The surface that this nanobody covers on ubiquitin from Metallosphaera combines hydrophobic strand residues, neighboring loops and part of a helix. All structures and binding outcomes described here come from computation, with none measured experimentally.

Target sequence, possibly one domain of the full protein: MVKVVLRGPLVSIFSGNEFSVKGDNLISILSKIDKRGIIVSDGRIKPGYLILVNGMDFRLLKKEVLEDSDTVDIIPINHGG

Starting nanobody: EVQLVESGGGLVQPGGSLRLSCTASGMIGGVLYMGWYRQAPGNQRELAATILSNGYAVYADSVKGRFTISRDKNTVYLQMNSLKPEDTAVYYCHLLLRVDDDDDDFYWGQGTQVTVSS

Folding the sequences together gives this model.
């Protein structure tokens, strides 16, 4: 089970701040929580989120497979102009 | 071109304090977040602290309560208190820049060594 921790306004939007989710693919794991497509749409993470896997931005990951010990943090960001 | 100029760092005894600073220039897009990653020998680079464009600060659990990040325009500061030997690492200033609607780029400083040792 991968632990998914929601932060900021996402806590209010979802019915909790922490979820344990089966899977080893980031998009698949997030899609199991995000039924309304607030975070993920069309197999992609929508813009405006900081998503950390064990403290590293998902854009920087060298491996694409998550493990049961992994923690995913999701924090929404405002995009400045 | 984007440039990140880091300062601070050095050798300190356990329980000591250091303050890092990083100034960004040359951006042509919107800054999404800015802060520090750190990398100890033999380990992966990990986020230590960052501040989001909306002012929200994010800390690694291992530094929460001891480190404080702040931002003044294009300069961020990391106040590191109660330093421990496990905080020994190269601290890299980082910047995530929104370049266009679908593209974000990471930028890195040269790194600043922090060594906590007696």
């Amino acid at each position: 089970m991968v632990k998914v921790v929601l932060r900021g306004p996402l806590v209010s939007i979802f019915s909790g701040n922490e979820f344990s989710v089966k899977g080893d693919n980031l998009i698949s794991i997030l899609s199991k929580i995000d039924k309304r497509g607030i975070i993920v749409s069309d197999g992609r993470i929508k813009p405006g989120y900081l998503i950390l896997v064990n403290g590293m931005d998902f854009r920087l990951l060298k491996k694409e497979v998550l493990e049961d010990s992994d923690t995913v943090d999701i924090i929404p960001i405002n995009h400045g102009g | 071109e984007v440039q990140l100029v880091e300062s601070g760092g050095g050798l300190v005894q356990p329980g000591g304090s250091l303050r890092l600073s990083c100034t960004a220039s040359g951006m042509i897009g919107g800054v999404l977040y800015m802060g520090w990653y750190r990398q100890a020998p033999g380990n992966q680079r990990e986020l230590a602290a960052t501040i989001l464009s909306n002012g929200y600060a994010v800390y690694a659990d291992s530094v929460k309560g001891r480190f404080t990040i702040s931002r003044d325009k294009n300069t961020v500061y990391l106040q590191m208190n109660s330093l421990k030997p496990e905080d020994t690492a190269v601290y890299y200033c980082h910047l995530l820049l929104r370049v266009d609607d679908d593209d974000d780029d990471f930028y890195w400083g040269q790194g600043t060594q922090v060594t906590v040792s007696s």

Numbering is sequential along each chain and follows no antibody scheme. On the target, L50, L52 and I75 lie in strands, D57 and I77 to H79 in loops, and R59 and L60 in a helix. Every substitution is in the binder, and each mutant is compared with the template, the best design up to that point.

## Mutant 1

L52→F and V58→F, both in CDR2, are predicted to stabilize the complex. Binder V58 only grazes target L50 and L52, whereas F58 rests on target L52 and I75. Binder F52 keeps the leucine's contacts with target L50 and I77 but gives up I75. The larger rings plausibly cover this hydrophobic patch better, though their contributions cannot be separated. Elsewhere, binder D61 gains a salt bridge to target R7, and a hydrogen bond from binder N54 to the target backbone appears as one from S53 disappears. This mutant becomes the template.

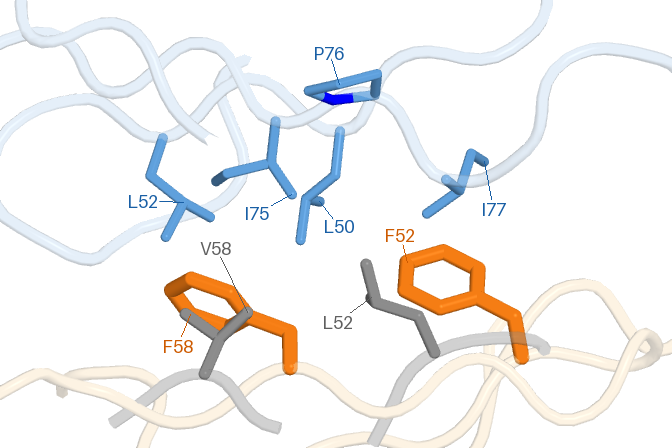
L52→F and V58→F beside target L50, L52, I75 and I77, with old side chains in gray, new ones in orange and target residues in blue. Throughout, dashed lines are the polar contacts of just the one model drawn; some don't hold up in repeat predictions, and the text doesn't count them.

## Mutant 2

The CDR1 pair L32→I and Y33→P is computed to be strongly unfavorable. No reliable bound arrangement emerges. In the template, binder L32 hardly reaches target R59, but Y33 lies against target L50 and hydrogen-bonds to D57. Proline cannot supply that bond and restricts the backbone, making it the likelier cause.

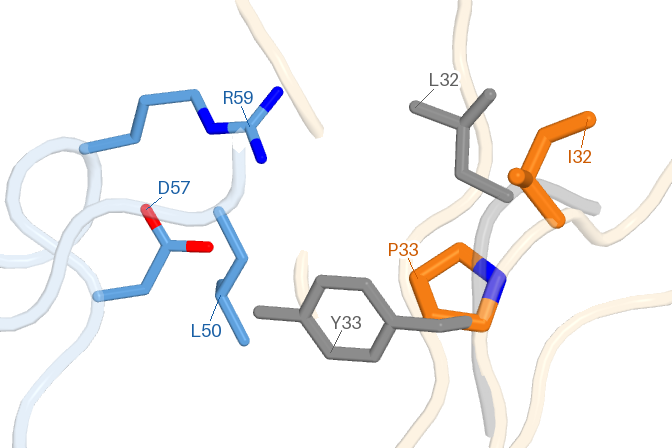
Y33→P and L32→I, superimposed on the template's pose, near target L50, D57 and R59.

## Mutant 3

Combining F58→Y in CDR2 with F106→E in CDR3 is predicted to destabilize the complex severely. The mutant cannot be placed with confidence, so only the old contacts offer clues. Binder F58 covers target L52 and I75, and F106 lies on target D57 and L60. Tyrosine retains the ring, while glutamate could put a negative charge beside D57, a possible source of repulsion.

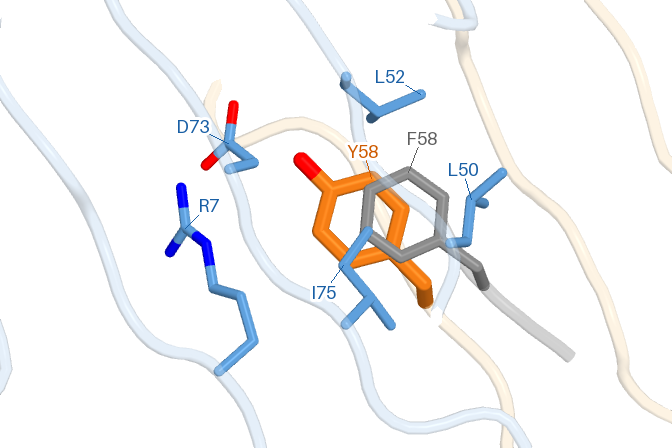
F58→Y with target R7, L50, L52, D73 and I75.

## Mutant 4

With Y56→F in CDR2 and L96→M in CDR3, the computed change is favorable. Binder F56 keeps the tyrosine's contacts with target I75 and I77 and adds H79. Flexible M96 settles against target R59, which the leucine only brushed. Binder R45 also meets target M56, while F106 leaves target D57. Closer nonpolar packing at either site may explain the gain. Both substitutions enter the template.

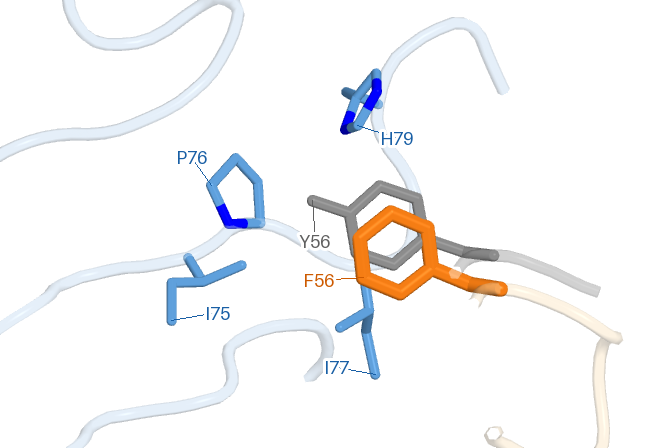
Y56→F beside target I75, P76, I77 and H79.

## Mutant 5

Y33→H in CDR1 together with N54→D in CDR2 is predicted to destabilize the complex. The shorter H33 holds neither of the tyrosine's contacts, with target L50 and D57. Binder D54 touches target H79 but loses the asparagine's hydrogen bond to the I77 backbone, perhaps because aspartate has no side-chain donor. Binder F56 also slips off target I77, and F58 off L50.

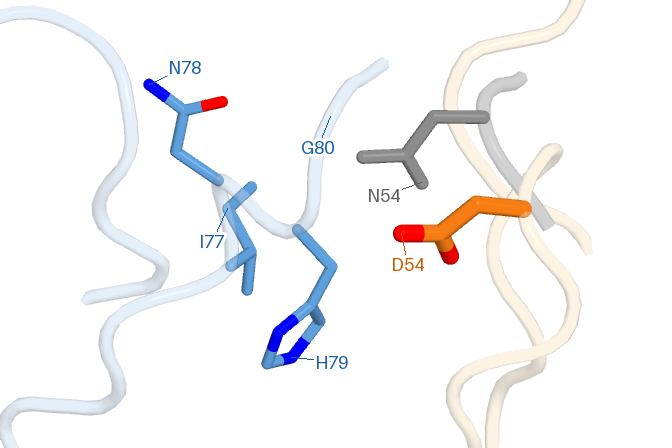
N54→D near target I77, N78, H79 and G80.

## Mutant 6

An unfavorable result is computed for Y33→R in CDR1 with H94→V at the base of CDR3. Binder R33 forms a salt bridge with target D57 but does not replace the ring's packing on L50. The smaller V94 loses the histidine's contact with target L60, and binder R45 and N54 lose their partners too. The new charge pair apparently cannot make up for these losses.

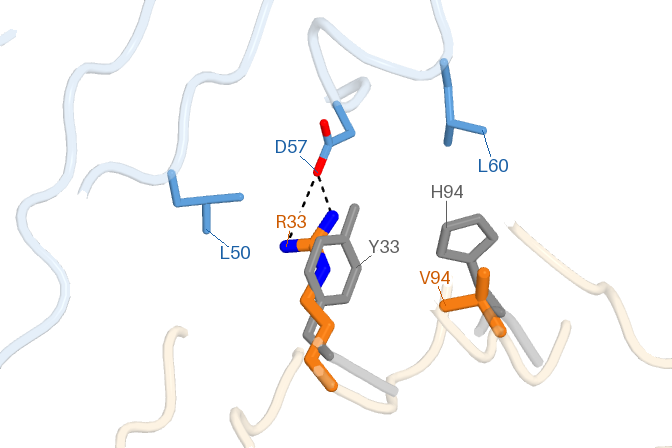
Y33→R and H94→V with target L50, D57 and L60.

## Mutant 7

F52→W in CDR2 and F106→L in CDR3 are predicted to destabilize the complex greatly. No dependable pose is found. Binder F52 normally sits against target L50 and I77, where tryptophan may be too bulky. The change at binder 106 could also disturb packing on target L60, so the cause remains open.

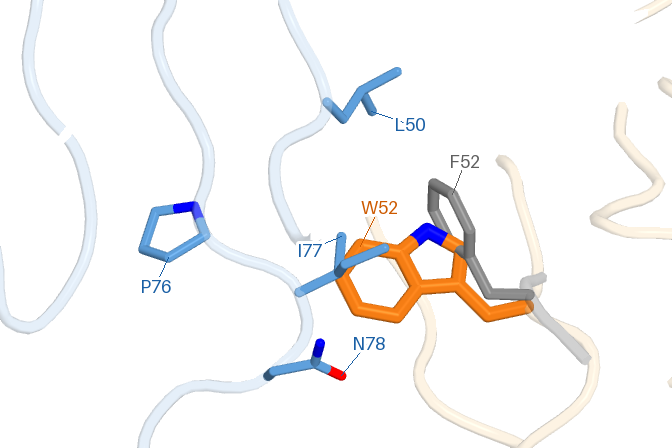
F52→W, overlaid on the template's pose, with target L50, P76, I77 and N78.

## Mutant 8

L32→F in CDR1 and D102→T in CDR3 leave predicted stability essentially unchanged. Binder 32 trades a glancing contact with target R59 for one with I77, and binder 102 loses a faint contact with target R44. Both positions appear peripheral, and the template stays as it is.

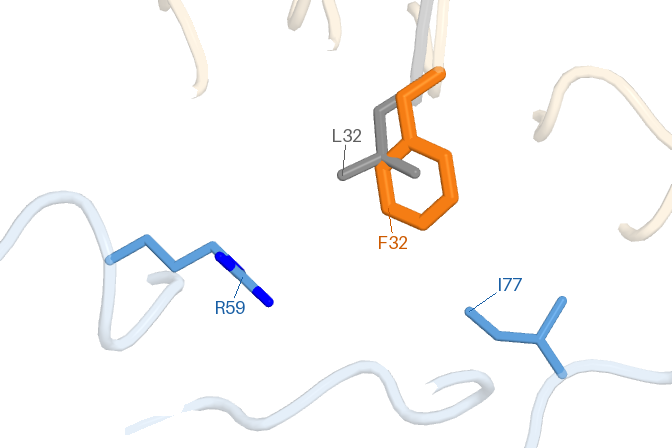
L32→F with target R59 and I77.

## Mutant 9

Pairing F58→Y with H94→T is computed to be about neutral. Binder Y58 covers target L50, L52 and I75, just as F58 does in this template, so the hydroxyl seems to be accommodated. That points toward E106 as the problem in mutant 3. Binder T94 loses target L60 and R45 leaves target M56, without an evident net cost. Neither substitution is kept.

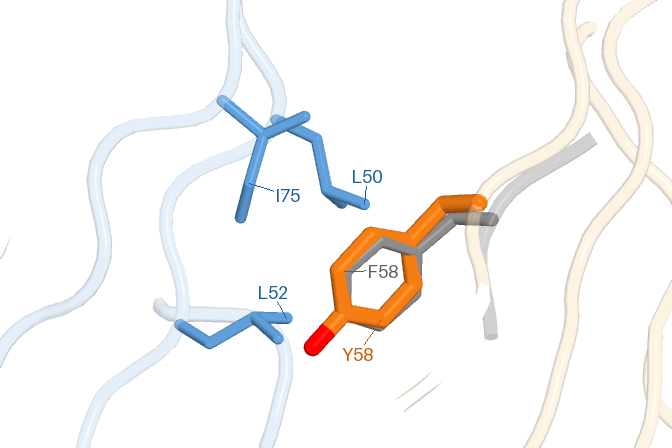
F58→Y against target L50, L52 and I75.

## Mutant 10

Y33→S and F56→V are together predicted to destabilize the complex. Serine at binder 33 makes no lasting contact, giving up target L50 and D57. Binder V56 retains target I77 but no longer reaches I75 or H79. Either loss could matter, although every replacement of Y33 so far has come with a poorer prediction.

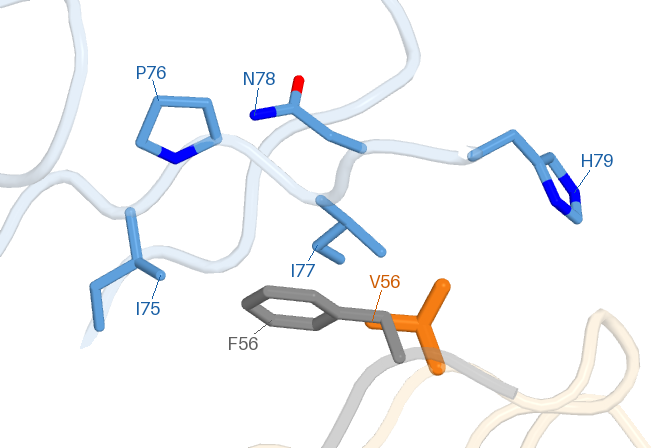
F56→V near target I75, I77 and H79.

## Mutant 11

Little net change is computed for F52→L with F56→S. Binder L52 keeps only target I77, S56 has no stable partner, and F58 leaves target L50. In return, binder N54 leans on target I77 and F58 reaches R7. These contacts do not fully explain the tolerance, but the result suggests that a ring at binder 56 is dispensable in some settings. The template is retained.

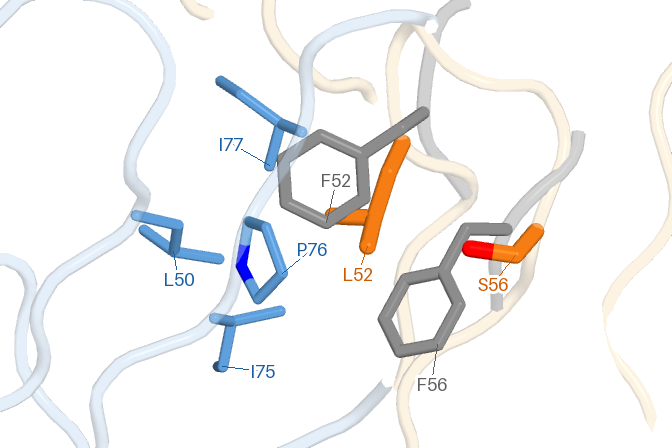
F52→L and F56→S, with the old binder overlaid on the new pose, near target L50, I75, P76 and I77.

## Mutant 12

The CDR2 combination N54→D and F56→L is computed to be unfavorable. Binder D54 again loses the hydrogen bond to the target I77 backbone and merely skims N78 and H79. Binder L56 holds none of the ring's contacts, and F58 leaves target L50. Since serine at 56 is tolerated in mutant 11 and D54 recurs from mutant 5, the aspartate is the stronger suspect, though it is never tested alone.

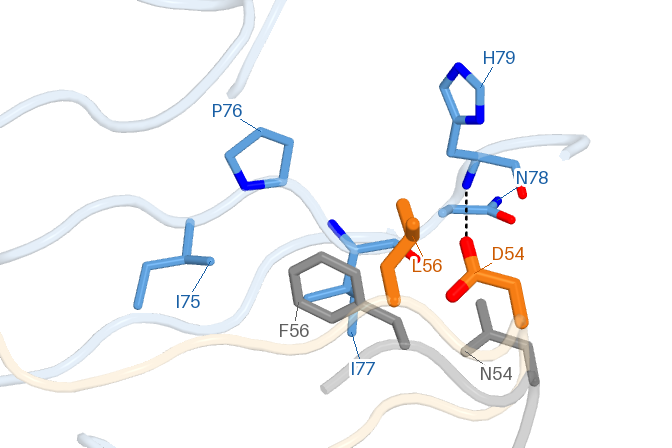
F56→L and N54→D beside target I75, I77, N78 and H79.

## Mutant 13

F58→Y with F106→N is predicted to stabilize the complex. Binder Y58 still covers target L50, L52 and I75, and N106 touches target L60 as the phenylalanine did, so the contacts do not account for the improvement. Position 106 evidently needs no ring. Unlike the glutamate of mutant 3, asparagine brings no negative charge toward target D57, which may explain the contrast. Both substitutions are carried into the template.

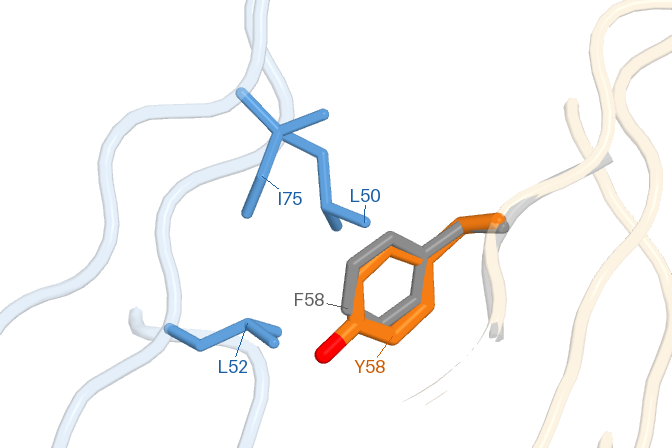
F58→Y over target L50, L52 and I75.

## Mutant 14

R98→E and D104→E, both in CDR3, have a neutral computed effect. In the starting design, these binder positions bond to target H79 and R59, respectively. In the present template and the mutant, neither has a persistent partner, which probably explains why even a charge reversal passes unnoticed. The template is unchanged.

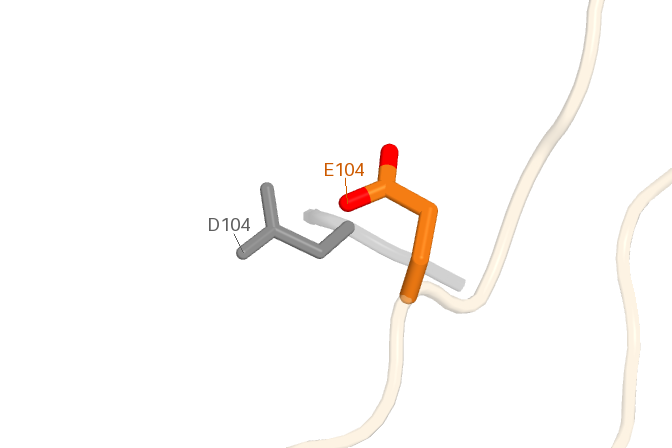
D104→E, with no target residue close enough to be drawn.

## Mutant 15

For F56→Q with M96→R, the prediction is strong destabilization. Binder Q56 exchanges packing on target I75 and I77 for hydrogen bonds to the P76 and N78 backbone. Binder R96 leaves the methionine's current partner, target L60, and forms a salt bridge with D57, but also presses against the positively charged R59. Meanwhile, binder Y37 loses its bond to the target D57 backbone and Y58 leaves L50. Repulsion and disturbed packing plausibly outweigh the added polar bonds.

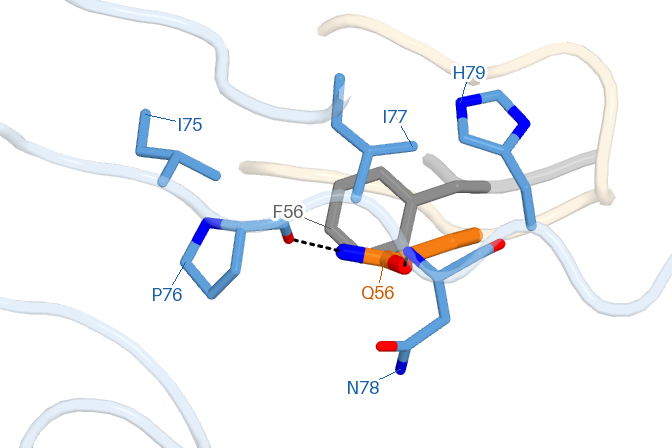
F56→Q alongside target I75, P76, I77 and N78.

## Mutant 16

Y58→P in CDR2 and D103→Q in CDR3 are computed to be highly unfavorable. Binder P58 keeps only target L50, losing L52 and I75, and proline may also distort the local backbone. Binder 103 has no lasting contact before or after, although binder R98 now approaches the like charge of target R59. Loss of the ring is the likeliest explanation.

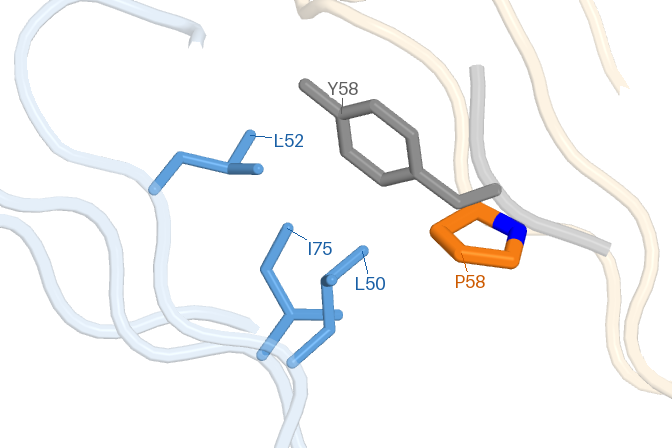
Y58→P with target L50, L52 and I75.

## What the target wants

The best design overall is mutant 13, which carries L52→F, Y56→F, V58→Y, L96→M and F106→N. It is predicted to stabilize the complex greatly relative to the start, with moderate confidence in the modelled interface.

Final nanobody: EVQLVESGGGLVQPGGSLRLSCTASGMIGGVLYMGWYRQAPGNQRELAATIFSNGFAYYADSVKGRFTISRDKNTVYLQMNSLKPEDTAVYYCHLMLRVDDDDDDNYWGQGTQVTVSS

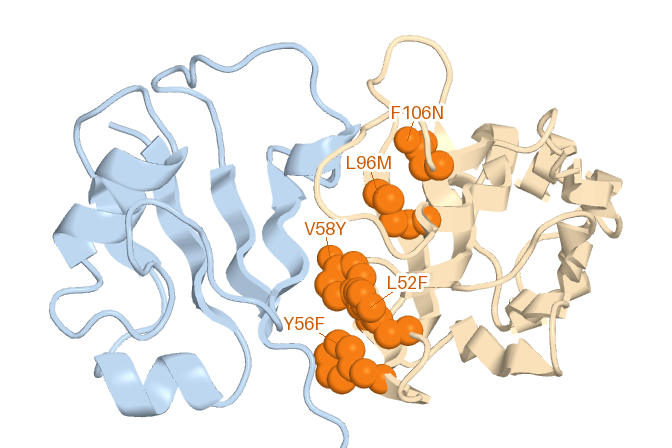
The final complex, with the target in pale blue, the binder in pale orange and side chains that differ from the start as orange spheres.

The predictions favor broad hydrophobic cover of target L50, L52, I75 and I77. Phenylalanine or tyrosine at binder 58 appears central, supported by phenylalanines at 52 and 56, which can be replaced together at little computed cost. Tyrosine at binder 33 is favored for its hydrogen bond to target D57, and asparagine appears preferable to aspartate at 54.

Around target L60, the favored arrangement uses binder H94, M96 and N106 with framework Y37 and W108. The framework also supplies hydrogen bonds from Y37 and L47 to the backbone of target D57 and G55, and a salt bridge from D61 to target R7.

Because substitutions come in pairs, the cautions are inferences. The predictions argue against replacing binder Y33, and against proline at 58, tryptophan at 52, glutamate at 106 and arginine at 96. They give no support to trading nonpolar packing for a salt bridge to target D57.